# Side-chain swaps in an antibody against a DeoR family regulator

The target is a DeoR family transcriptional regulator from a Chloroflexota bacterium, possibly a single domain of it. The site runs along a helical face bearing both positive and negative charges, then continues over neighbouring strands and loops. The binder is an antibody Fv.

Target: MNFIHEQFRERTSATDIRRRHLVLDLTSASTPVPIGSVRRISPRMAEAYAGKSDKTIQRDLNELERMDLIERLPKGVQVRRERLRAFLPGRRPA

Starting design: VH: EVQLVESGGGLVQPGGSLRLSCAASGYTDDYSKVHWVRQAPGKGLEWVGYNWAEDGFTNYNEKFKGRFTISSDKSKNTAYLQMNSLRAEDTAVYYCSRRDSRTGELYWGQGTLVTVSS VL: DIQMTQSPSSLSASVGDRVTITCRASQAISTSLAWYQQKPGKAPKLLIYSASSLQTGVPSRFSGSGSGTDFTLTISSLQPEDFATYYCQEYFSRRYTFGQGTKVEIK

Every structure and every change in binding described here is computed, and none is measured. Numbering is sequential along each chain. Antibody residues are marked heavy or light, and unmarked residues belong to the target. Each variant is compared with its parent, the best design so far.

## Heavy E54P

Heavy E54, in CDR-H2, lies against R59 and forms a salt bridge with it. With proline in place, the binder is predicted to underperform the parent badly. The variant cannot be placed reliably, so its contacts are unknown. Proline removes the charge and restricts the backbone, and either could be costly.

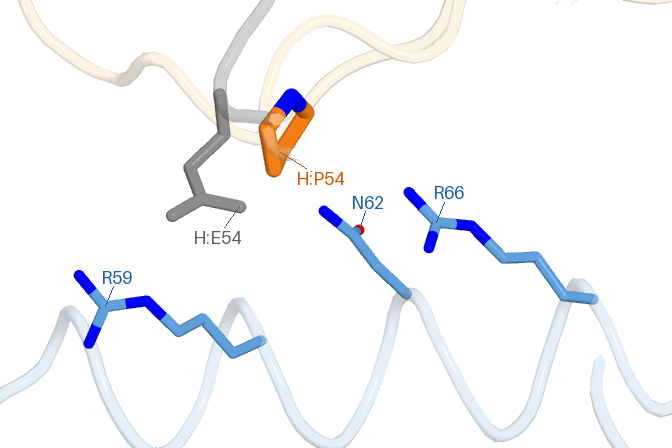
Heavy E54P, laid onto the parent's pose near R59, N62 and R66, with the old side chain gray, the new one orange and target residues blue. Throughout, dashed lines are the polar contacts of just the one model drawn; some don't hold up in repeat predictions, and the text doesn't count them.

## Heavy R99Y/light Y91F

Heavy R99, in CDR-H3, rests on P74, and light Y91, in CDR-L3, on L73. The pair of swaps appears to impair predicted binding. Again the pose is uncertain, and we cannot tell whether the added ring or the missing hydroxyl is responsible.

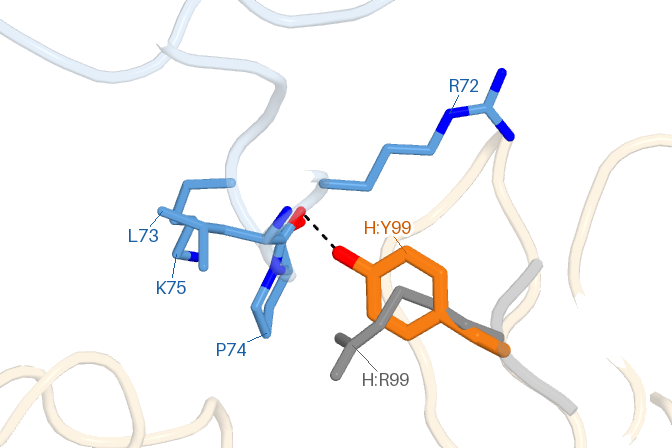
Heavy R99Y beside R72, L73, P74 and K75.

## Heavy R99M

This time only the arginine on P74 changes. The predicted affinity of the variant comes out ahead, and it becomes the parent. Methionine keeps the same contact, so contacts alone do not explain the gain. Plausibly a flexible, uncharged chain suits a hydrophobic patch flanked by R72 and K75.

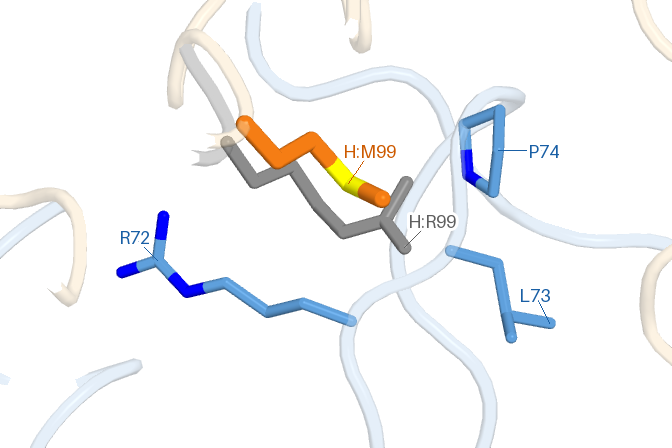
Heavy R99M beside R72, L73 and P74.

## Heavy R102W/light Y91R

Heavy R102, in CDR-H3, only grazes I35 and Q58, while light Y91 sits on L73. Together the swaps probably improve binding, and both are carried forward. The tryptophan lies against I35 and D54. Light R91 makes a backbone hydrogen bond to R80, while light F92 loses its own, and light R94 loses its salt bridge to D68. Covering I35 with a broad ring is an attractive explanation, but neither swap is tested alone.

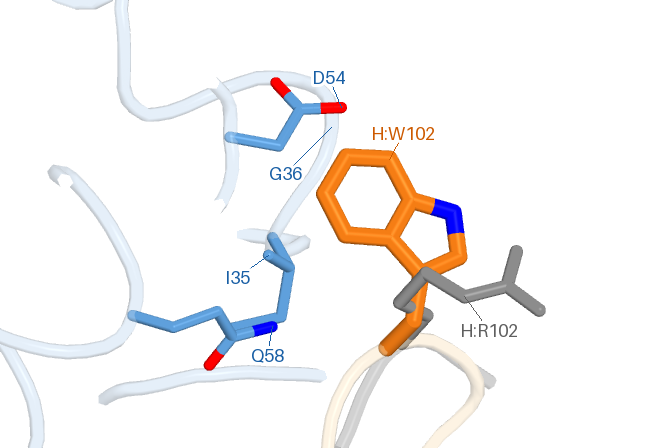
Heavy R102W among I35, G36, D54 and Q58.

## Heavy G104R/light Q55H

Heavy G104, in CDR-H3, just brushes P74, and light Q55, in CDR-L2, leans on it. The variant's predicted grip loosens sharply. The histidine still meets P74, and the arginine reaches I35, R72 and P74, hydrogen-bonding to the backbone of R72 and L73. However, its charge sits near that of R72, heavy M99 comes off L73, and light T56 loses a hydrogen bond to K75. Repulsion and crowding may outweigh the added contacts, though the histidine could share the blame.

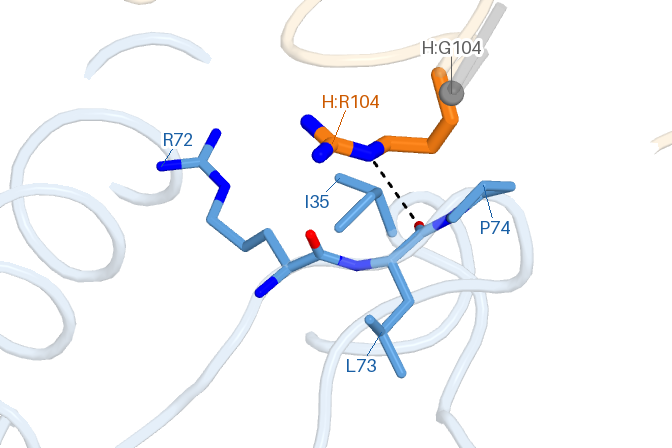
Heavy G104R beside I35, R72, L73 and P74.

## Light Y49E/S50H

Light Y49, a framework residue, covers L73 and P74, and light S50, in CDR-L2, hardly reaches L73. With both swaps in place, the binder is predicted to fall far short of the parent. The glutamate still meets L73 and P74, and the histidine touches L73 and hydrogen-bonds to E71, but the light T56 bond to K75 goes. I suspect the cost of putting a carboxylate on a hydrophobic patch, though the pair is not separated.

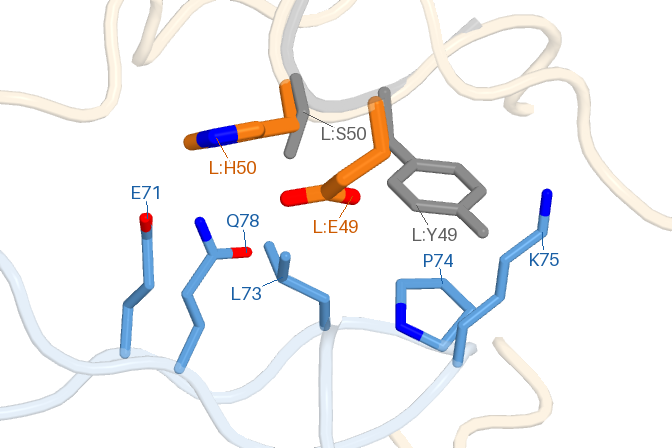
Light Y49E/S50H near E71, L73, P74, K75 and Q78.

## Light R91K

Light R91 makes a backbone hydrogen bond to R80. Lysine appears to have no effect on predicted binding, so arginine stays. The bond persists and the charge is unchanged, suggesting that the guanidinium group is not essential.

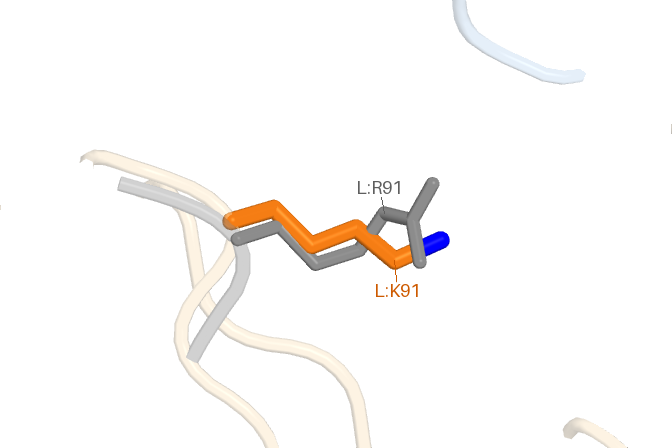
Light R91K, with no target residue close enough to be drawn.

## Heavy Y31T

Heavy Y31, in CDR-H1, lies across K55, Q58 and R59, with a backbone hydrogen bond to N62. The variant's predicted affinity comes out behind. Threonine keeps all but the R59 contact, and heavy D30 gains a salt bridge to K55, while heavy M99 leaves L73. The ring probably covers these long helical side chains better than threonine can.

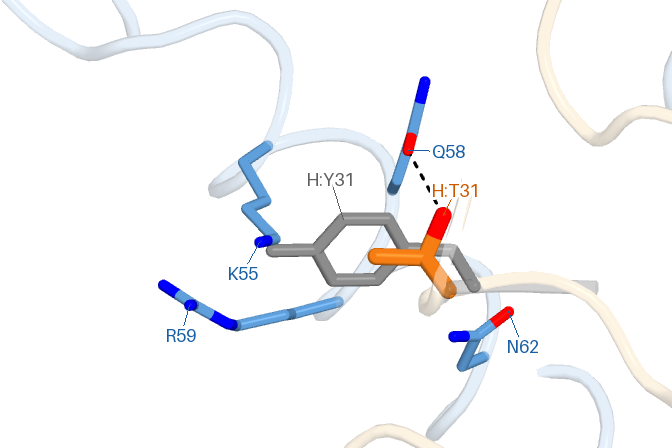
Heavy Y31T against K55, Q58, R59 and N62.

## Heavy Y31T/K33S

The same tyrosine swap is now joined by one at heavy K33, which forms a salt bridge with E65. The combination probably impairs binding severely. Serine finds no lasting contact. Threonine hydrogen-bonds to Q58 and, through its backbone, to N62, but heavy S101 loses its backbone bond to Q58. Since heavy Y31T alone costs less, the extra penalty likely comes from losing the lysine and its pairing with E65.

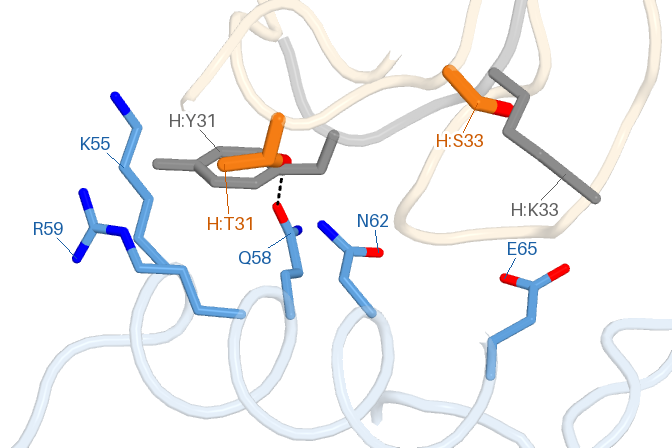
Heavy Y31T/K33S facing K55, Q58, R59, N62 and E65.

## Heavy W52R

Heavy W52, in CDR-H2, rests against N62, E65 and R66. The variant's predicted grip tightens, and it becomes the parent. Arginine hydrogen-bonds to the side chain and backbone of N62 and adds a second salt bridge to E65. Heavy E54 trades its R59 salt bridge for a hydrogen bond to N62, and light R91 lets go of R80. The new polar network seems to outweigh those losses and the closeness of like charges, heavy R52 to R72 and heavy D55 to E63.

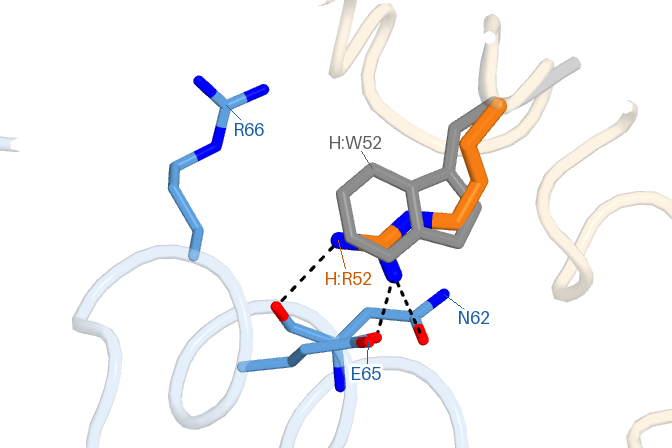
Heavy W52R beside N62, E65 and R66.

## Heavy F57L

Heavy F57, in CDR-H2, lies against R66. With leucine in place, the binder is predicted to match the parent, which is retained. Leucine makes the same contact, so a nonpolar side chain seems sufficient, aromatic or not.

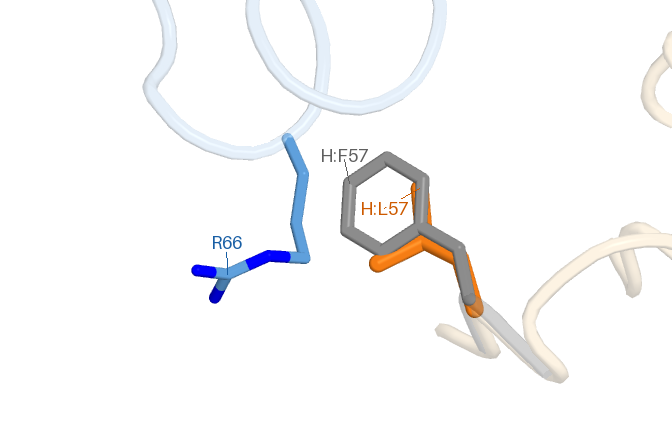
Heavy F57L against R66.

## Light S32Y

Light S32, in CDR-L1, skims E71 and E82. The swap appears to leave predicted binding unchanged and is not kept. Tyrosine touches E71, R80 and E82 and hydrogen-bonds to E82, while light F92 loses its contact there. The new interactions may largely replace those with water or with light F92.

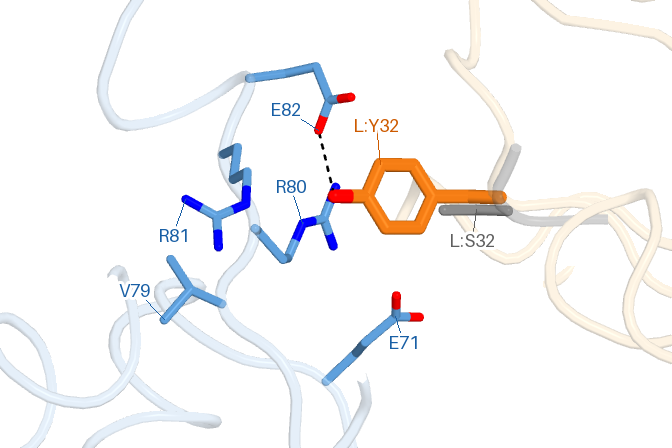
Light S32Y among E71, V79, R80, R81 and E82.

## Light S30Y/F92Y

Light S30, in CDR-L1, and light F92, in CDR-L3, both touch E82, and the latter again has a backbone hydrogen bond to R80. Predicted affinity comes out even, so the parent stands. Both tyrosines preserve these contacts, and light R91 regains its R80 bond. Extra bulk and hydroxyls seem to add little here.

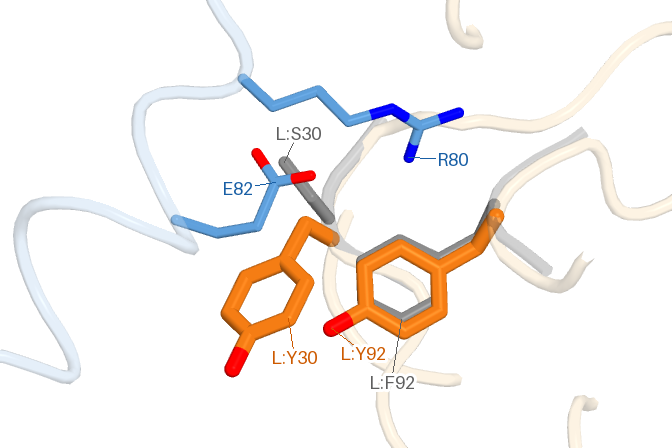
Light S30Y/F92Y near R80 and E82.

## Light S30T

Here the serine against E82 changes alone. The swap probably makes no difference to binding, and serine stays. Threonine keeps the contact, consistent with a tolerant position.

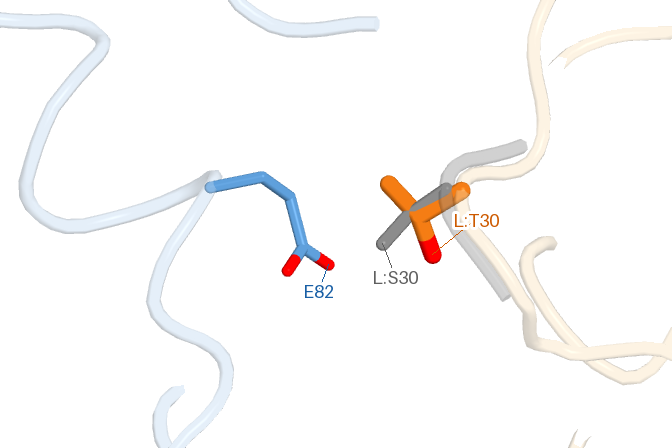
Light S30T beside E82.

## Heavy D55V/light F92M

Heavy D55, in CDR-H2, holds R66 by a salt bridge and a backbone hydrogen bond, and light F92 contacts R80 and E82. The predicted grip loosens greatly. Valine makes no stable contact, and heavy E54 loses its bond to N62. Methionine still touches E82, while the R80 backbone bond passes to light R91. Releasing R66 is the likelier cause, although the methionine cannot be cleared.

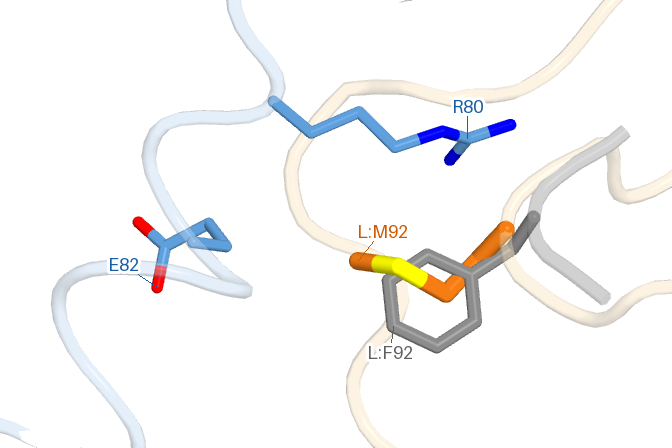
Light F92M near R80 and E82.

## The resulting design

The best design carries heavy W52R/R99M/R102W and light Y91R. It is predicted to bind far better than the start, with a confidently modelled interface.

Final design: VH: EVQLVESGGGLVQPGGSLRLSCAASGYTDDYSKVHWVRQAPGKGLEWVGYNRAEDGFTNYNEKFKGRFTISSDKSKNTAYLQMNSLRAEDTAVYYCSRMDSWTGELYWGQGTLVTVSS VL: DIQMTQSPSSLSASVGDRVTITCRASQAISTSLAWYQQKPGKAPKLLIYSASSLQTGVPSRFSGSGSGTDFTLTISSLQPEDFATYYCQERFSRRYTFGQGTKVEIK

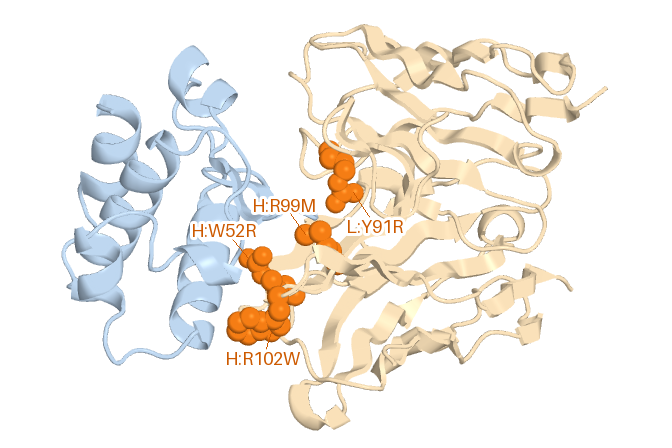
The final complex, with the target pale blue, the binder pale orange and the side chains that differ from the start as orange spheres.

## What this target wants

On the helix, the predictions favor matched charges and hydrogen bonds: heavy K33 and R52 at E65, heavy R52 and E54 at N62, and probably an acid at heavy 55 for R66. Tyrosine at heavy 31 does better than threonine across K55 and Q58.

Around L73 and P74 they favor uncharged packing, with methionine at heavy 99 and probably tyrosine at light 49. Tryptophan at heavy 102 suits I35, though it shares credit with light R91. Heavy 57, light 30 and light 32 tolerate the swaps tried without predicted gain, as does lysine at light 91.

Avoid proline at heavy 54 and stripping away the charged partners of E65 or R66. On the evidence of paired swaps, also be wary of new charges against the L73 and P74 patch, even when they bring more contacts.